The starting design is a 92-residue minibinder that lays two helices against its target, a HicB family antitoxin from Verrucomicrobiota.

Target sequence: MKPTRKQIREHARSYLKVVEWSTADGAFVGSAPPIIGQCCHGETEAQVLRQLTRIVEEWVESFLREGRPLPESTAGKSYSGKFLVRVSPEVHRKAALQAMARGESLNQFVAEAITRA

Starting binder sequence: MLEKYDEIMFELLKRHEKKTFKKFPNAEFDIISEDEVLLKIDNVTLHVYIEDGNLYATLTVGDKTVEGKVTLNEVFEILLKIAIYFDKKLKQ

Computed backbone of the complex, before any changes:
């Protein structure tokens, strides 16, 4: 089935587009996870955002033409605040002991640790 | 249905990167087959191919060669770094 331009743009806008300075590369680089990783560069954020917008639209079009499910959208996505993390027993024990030493729940300790990261 | 290696993503990579390297007169980006691409630019050669459902890359810079199994994101990243390097050379 051939997608319309409107369908392509509506799907493409549902992905957060990341433009960031790469110190290692000395350039701005663009990505739109999960649909595409670092894929374009430029001297300004605006240059990169224009390239990235076009690229995401091309990727969306190809997924729709092939009838493959699009990766989960990222823009405007709501998050429940619940997720499962699998860690080693040693990491679990360390986190639990640290939380107890601080008078915090394990959830509180982990949330603070994630916020500092 | 969706595999870790994505045929659509490799096809998109080939089309995107062929356009990316067109601006460099010293670059040859050859789509050899559905499963194989070759970039040559000055002393850099990048060979990317699919074998047994896995993606492999051979990168040669001058007389040094590195080879291994890669992900699509790693290939995009390698090509991005090459493009940035040569883009800076054009502006000198």
């Amino acid at each position: 089935m051939k997608p319309t331009r409107k369908q392509i743009r509506e799907h493409a806008r549902s992905y957060l587009k990341v433009v960031e300075w790469s110190t290692a590369d000395g350039a701005f680089v663009g990505s739109a996870p999960p649909i595409i990783g670092q894929c374009c560069h430029g001297e300004t954020e605006a240059q990169v955002l224009r390239q990235l917008t076009r690229i995401v639209e091309e990727w969306v079009e190809s997924f729709l033409r092939e009838g493959r499910p699009l990766p989960e959208s990222t823009a405007g996505k709501s998050y429940s605040g619940k997720f499962l993390v699998r860690v080693s027993p040693e990491v679990h024990r360390k986190a639990a002991l640290q939380a107890m030493a601080r008078g915090e729940s394990l959830n509180q300790f982990v949330a603070e640790a994630i916020t500092r990261a | 249905m969706l595999e870790k290696y994505d045929e659509i993503m490799f096809e998109l990579l080939k089309r995107h990167e062929k356009k990316t390297f067109k601006k460099f007169p010293n670059a040859e980006f050859d789509i050899i087959s559905e499963d194989e691409v070759l970039l040559k630019i000055d002393n850099v050669t990048l060979h990317v191919y699919i074998e047994d459902g896995n993606l492999y890359a051979t990168l040669t810079v001058g007389d040094k060669t590195v080879e291994g199994k890669v992900t699509l994101n790693e290939v995009f990243e390698i090509l991005l770094k090459i493009a940035i390097y040569f883009d800076k050379k054009l502006k000198q």

On the binder's first helix, I8, M9, L12 and H16 cover a helical stretch of the target around I55, W59 and F63. On the second, F76 touches the target's I36 and W59, while L80 and I84 lie across a surface that includes its D25, Q38 and H41. All structures and changes in binding described here are predictions, not measurements.

What does I to R at position 84, in the binder's second helix, do?

Result: This variant is predicted to bind worse and is dropped. I84 rests against the target's D25, A27 and H41. Arginine still touches A27 and H41 and hydrogen bonds to the backbone of D25 and G26, but contacts loosen at binder M9 and H16. A compact nonpolar side chain may seat the binder better.

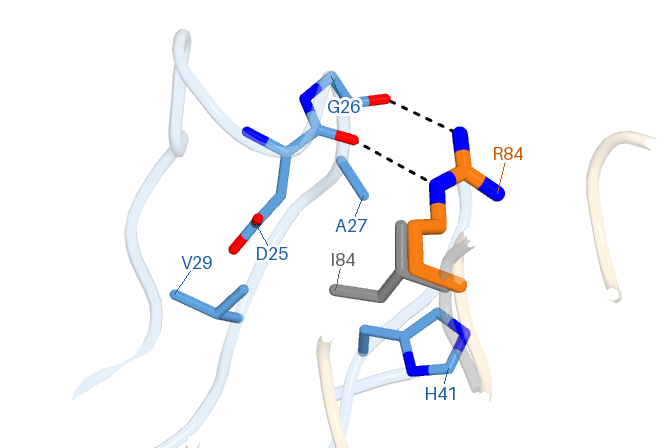
I to R at position 84, with the old side chain gray, the new one orange, and target D25, G26, A27, V29 and H41 blue. Throughout, dashed lines are the polar contacts of just the one model drawn; the description keeps to bonds found in a majority of the models.

How about H to W at position 16, in the first helix?

Result: Predicted binding is about the same, so histidine stays. Both rings hydrogen bond to the backbone of target C39 and touch W59. Tryptophan trades packing against I55 for packing against C39, apparently an even exchange.

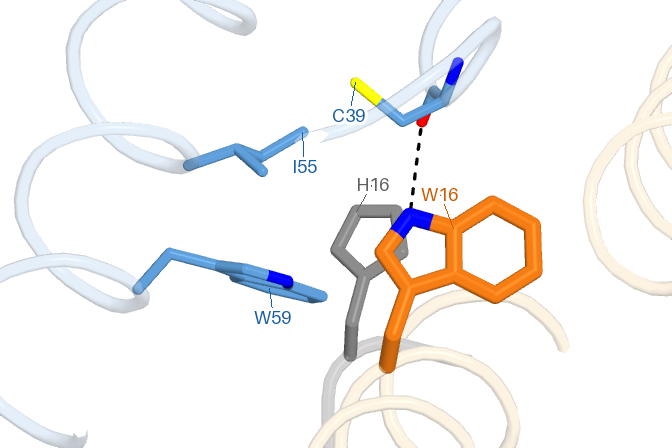
H to W at position 16, with target C39, I55 and W59.

What follows from D to L at position 6, also in the first helix?

Result: The substitution is expected to hurt and is discarded. Neither residue keeps in contact with the target, yet the binder shifts: its I8 leaves target F63, E66 and R68 for W59, and its Y5 meets W59 and R68. The contacts do not explain why it moves.

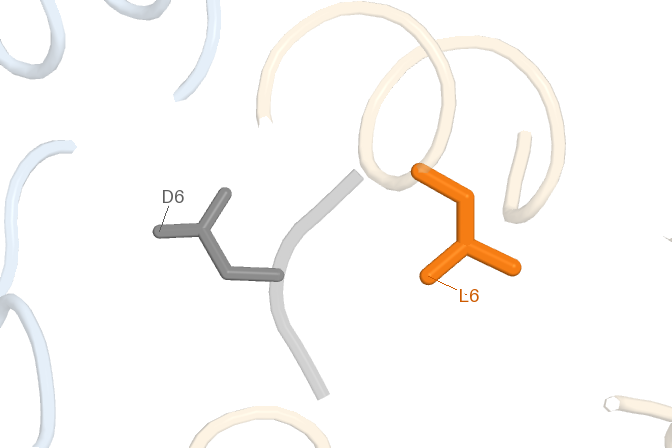
D to L at position 6, with the old binder overlaid on the new pose and no target residue close enough to draw.

Does I to V at position 50, in the binder's third strand, matter?

Result: Little change in affinity is expected, and I50 stays. Neither side chain engages the target. Binder R15 loses its hydrogen bond to target S62, at no apparent cost.

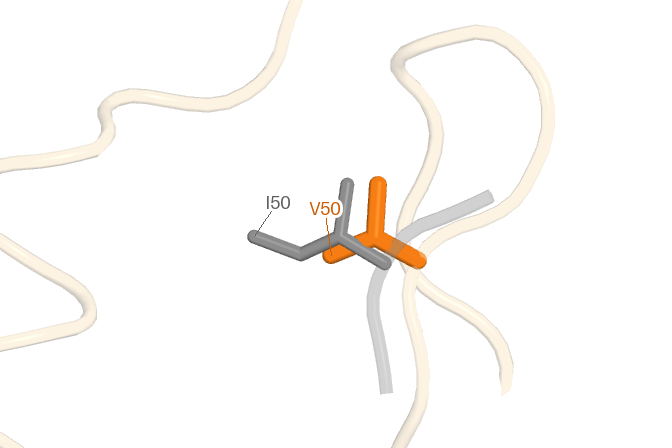
I to V at position 50, with no target residue near enough to show.

What happens with L to M at position 12, in the first helix?

Result: The variant is predicted to bind about equally well and is not adopted. Like leucine, methionine lies against target W59 and S62, so a similarly sized nonpolar chain seems to do the same job.

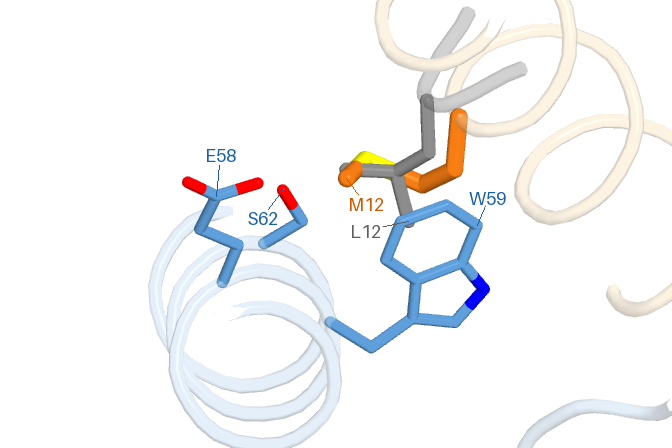
L to M at position 12, with target E58, W59 and S62.

How does E to R at position 77, in the second helix, fare?

Result: It is expected to enhance affinity, and this variant becomes the current lead. Glutamate only grazes target Q38. Arginine lies along Q38, hydrogen bonds to it, and takes over from binder K81 in a salt bridge with target D25. Binder N73 also gains a hydrogen bond to the backbone of target G37. A long, positive side chain plausibly suits this polar, acidic patch.

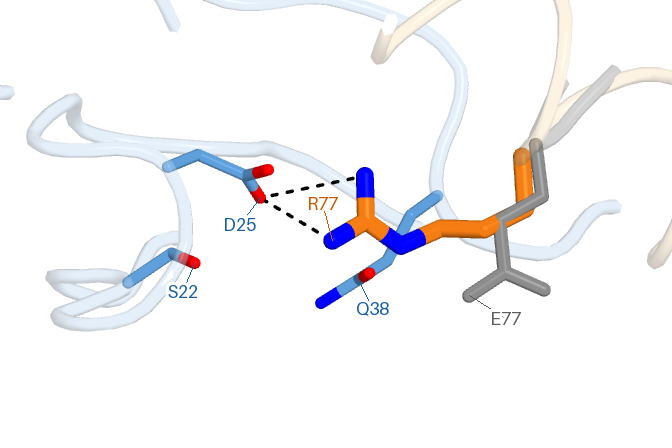
E to R at position 77, with target S22, D25 and Q38.

And R to Q at position 77?

Result: Glutamine is predicted to bind worse than the current lead, so arginine stays. The salt bridge to target D25 and hydrogen bond to Q38 vanish, and binder K81 pairs with D25 again. This suggests that a neutral polar group cannot replace arginine's charge and reach.

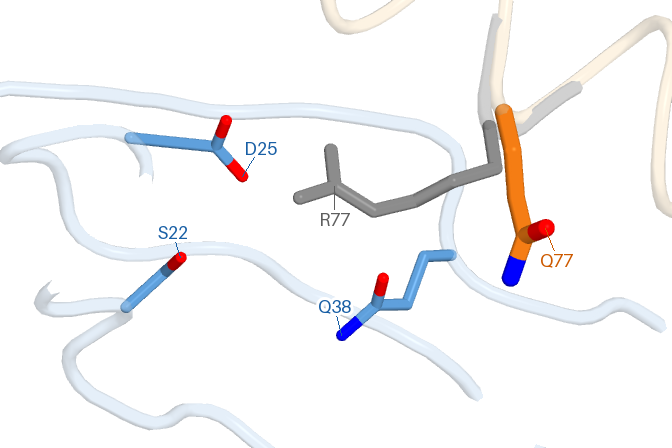
R to Q at position 77, with target S22, D25 and Q38.

What comes of Y to H at position 5, early in the first helix?

Result: Expected affinity holds level, and tyrosine is retained. Histidine meets target F63 and P71, where tyrosine has no lasting contact in the current lead, but this seems to add little.

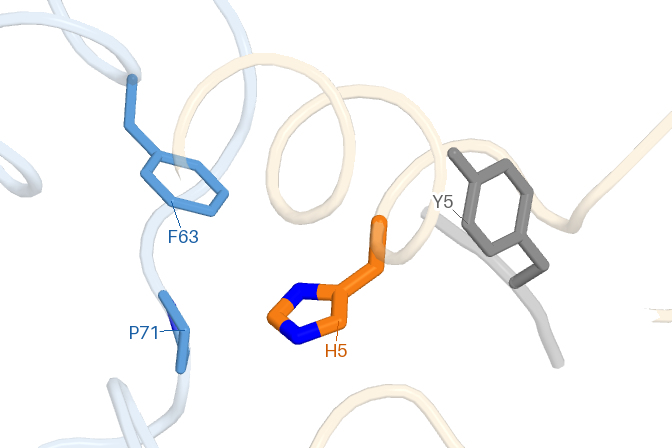
Y to H at position 5, with target F63 and P71 and the old binder overlaid on the new pose.

What about E to K at position 51, in the third strand?

Result: Binding is predicted to be essentially unchanged, so E51 remains. Neither residue holds a contact with the target, which is probably why reversing the charge matters so little.

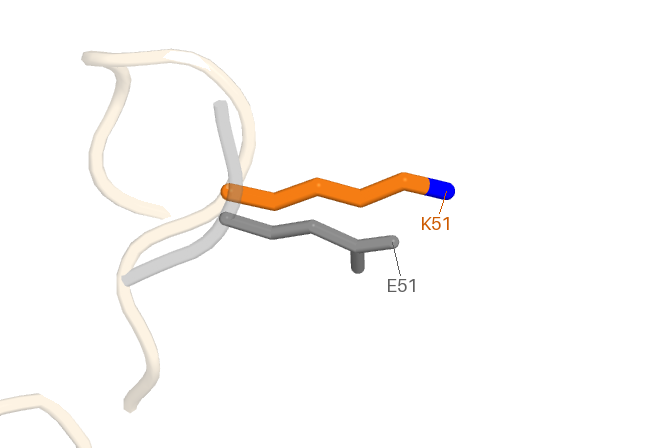
E to K at position 51, with no target residue close enough to draw.

What is the effect of H to R at position 16?

Result: This variant is predicted to bind better and becomes the current lead, carrying R77 with it. Arginine gives up histidine's contacts with target C39 and W59, stays against I55, and replaces binder K19 as a salt-bridge partner of target E58. Since tryptophan makes no real difference here, a well-placed charge is a likelier explanation than size.

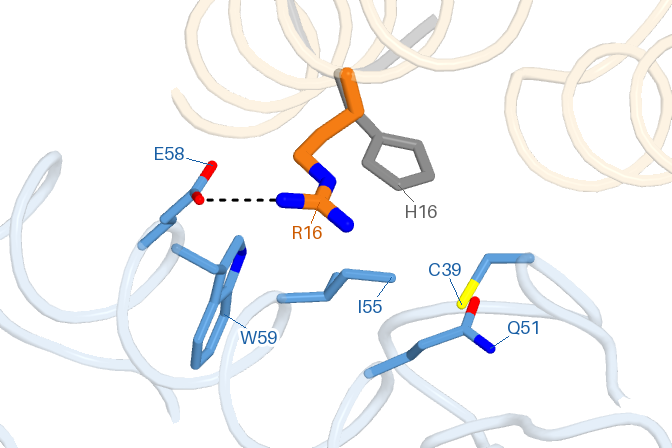
H to R at position 16, with target C39, Q51, I55, E58 and W59.

With R16 in place, what does R to E at position 77 do?

Result: The reversal is expected to reduce affinity and is rejected. Glutamate loses the bonds to target D25 and Q38, merely brushing the latter. Binder K81 again pairs with D25, and again appears unable to compensate.

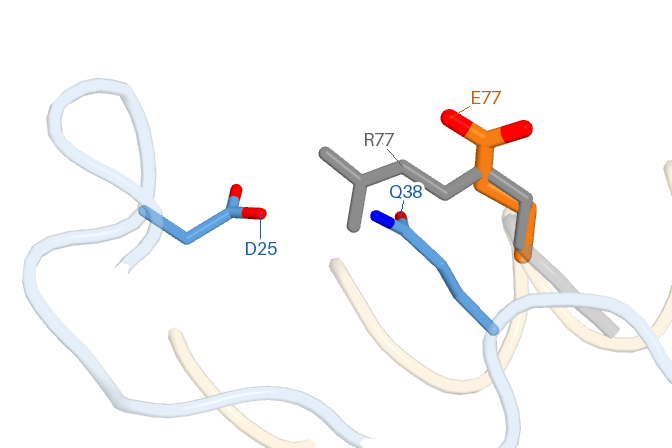
R to E at position 77, with target D25 and Q38.

How does N to L at position 73, in the second helix, turn out?

Result: Leucine is expected to hurt, so N73 stays. Asparagine sits against G37 in a target loop and hydrogen bonds to its backbone. Leucine's side chain cannot make that bond and hardly reaches G37, which likely accounts for the loss.

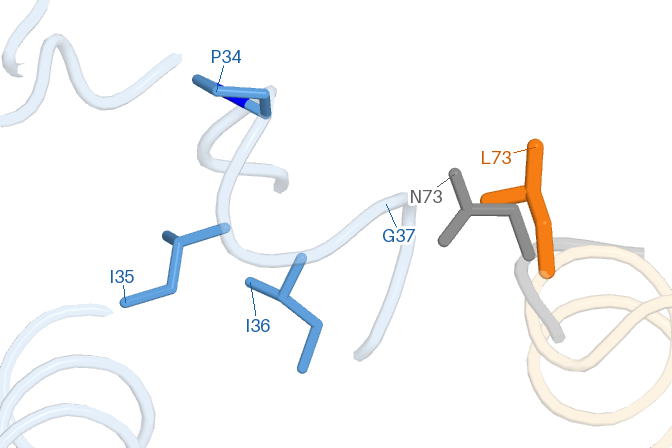
N to L at position 73, with target P34, I35, I36 and G37.

What happens with I to W at position 8, in the first helix?

Result: The variant is predicted to bind worse and is set aside. Tryptophan keeps isoleucine's contacts with target F63, E66 and R68 and adds S62. The contacts offer no clear reason for the decline, though the bulky ring may fit less comfortably.

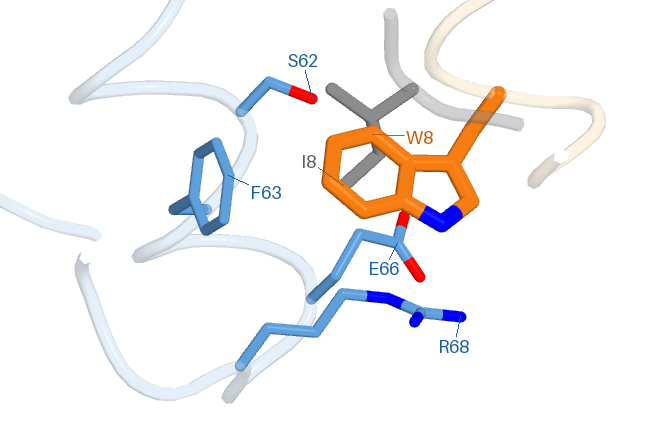
I to W at position 8, with target S62, F63, E66 and R68 and the old binder overlaid on the new pose.

How about L to K at position 12?

Result: Lysine is expected to reduce affinity, and leucine is kept. Both lie against target E58 and W59, but lysine forms no salt bridge with E58. Given that methionine is tolerated, the cost may come from partly burying an unpaired charge.

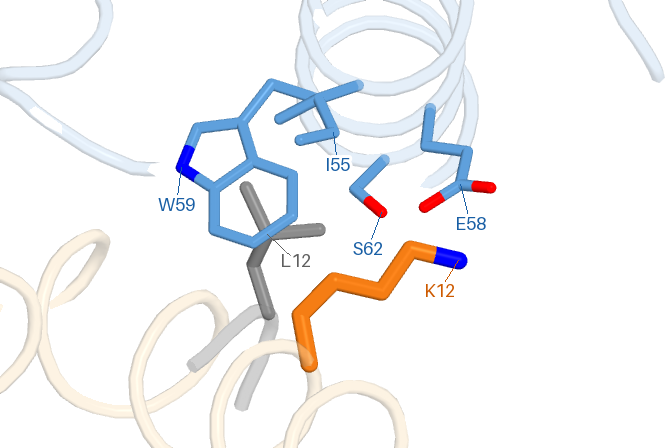
L to K at position 12, with target I55, E58, W59 and S62.

What does Y to H at position 5 do now that the binder carries R16?

Result: Once more, predicted binding hardly moves, and Y5 stays. Tyrosine now touches target F63 and P71, while histidine touches only F63. The P71 contact seems to count for little.

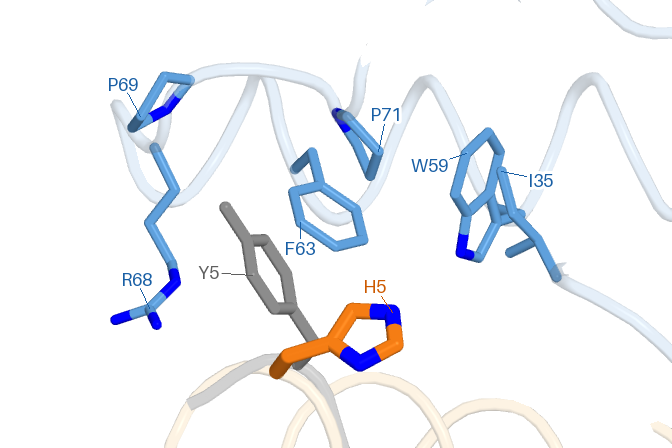
Y to H at position 5, with target I35, W59, F63, R68, P69 and P71.

What comes of M to T at position 9, in the first helix?

Result: The substitution is expected to help and joins the current lead. Methionine rests against target I36 and W59. The smaller threonine lets go of I36 but stays on W59 and hydrogen bonds to it, while binder F76 settles against target I36 and G37. Both the new bond and the repacking may contribute.

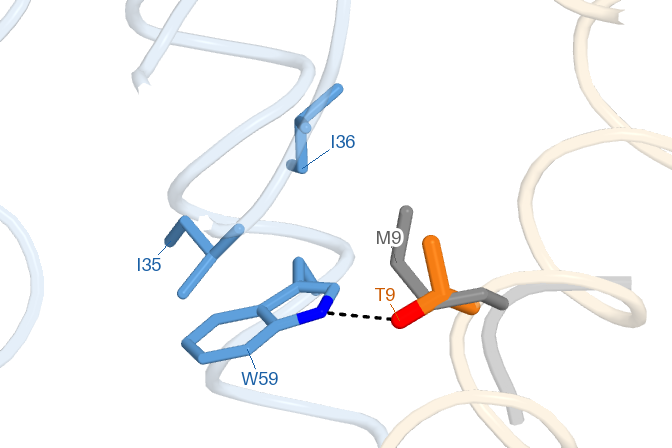
M to T at position 9, with target I35, I36 and W59.

The best design overall combines E to R at position 77, H to R at position 16 and M to T at position 9. It is predicted to bind far better than the starting design, with a confidently modelled interface.

Final binder sequence: MLEKYDEITFELLKRREKKTFKKFPNAEFDIISEDEVLLKIDNVTLHVYIEDGNLYATLTVGDKTVEGKVTLNEVFRILLKIAIYFDKKLKQ

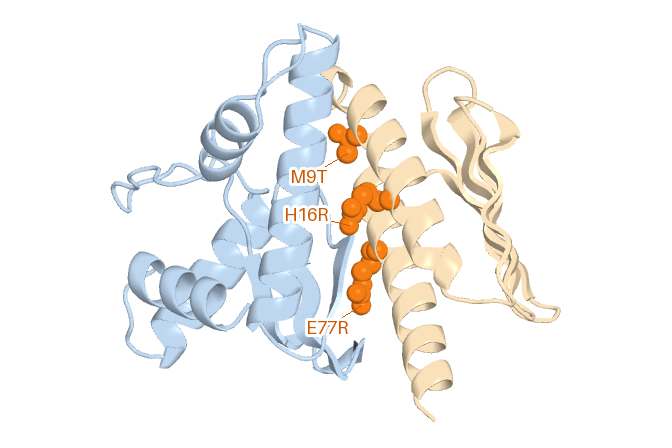
The whole final complex, with the target pale blue, the binder pale orange, and side chains that differ from the start as orange spheres.

Against this target, the predictions favor nonpolar packing supported by well-placed polar groups. Arginine at binder position 16 reaches target E58, and arginine at 77 reaches D25 and Q38. Small hydrogen-bonding side chains suit position 9 (threonine, facing target W59) and position 73 (asparagine, facing the G37 backbone). Medium-sized nonpolar residues suit positions 8, 12 and 84, against target F63, W59 and H41 respectively. Binder F76 and L80 also supply packing, though neither is varied here.

The predictions argue against tryptophan at binder position 8, lysine at 12, arginine at 84, leucine at 6 or 73, and glutamate or glutamine at 77. The substitutions tried at 5, 50 and 51 make little difference, and extra contacts alone do not ensure better predicted binding.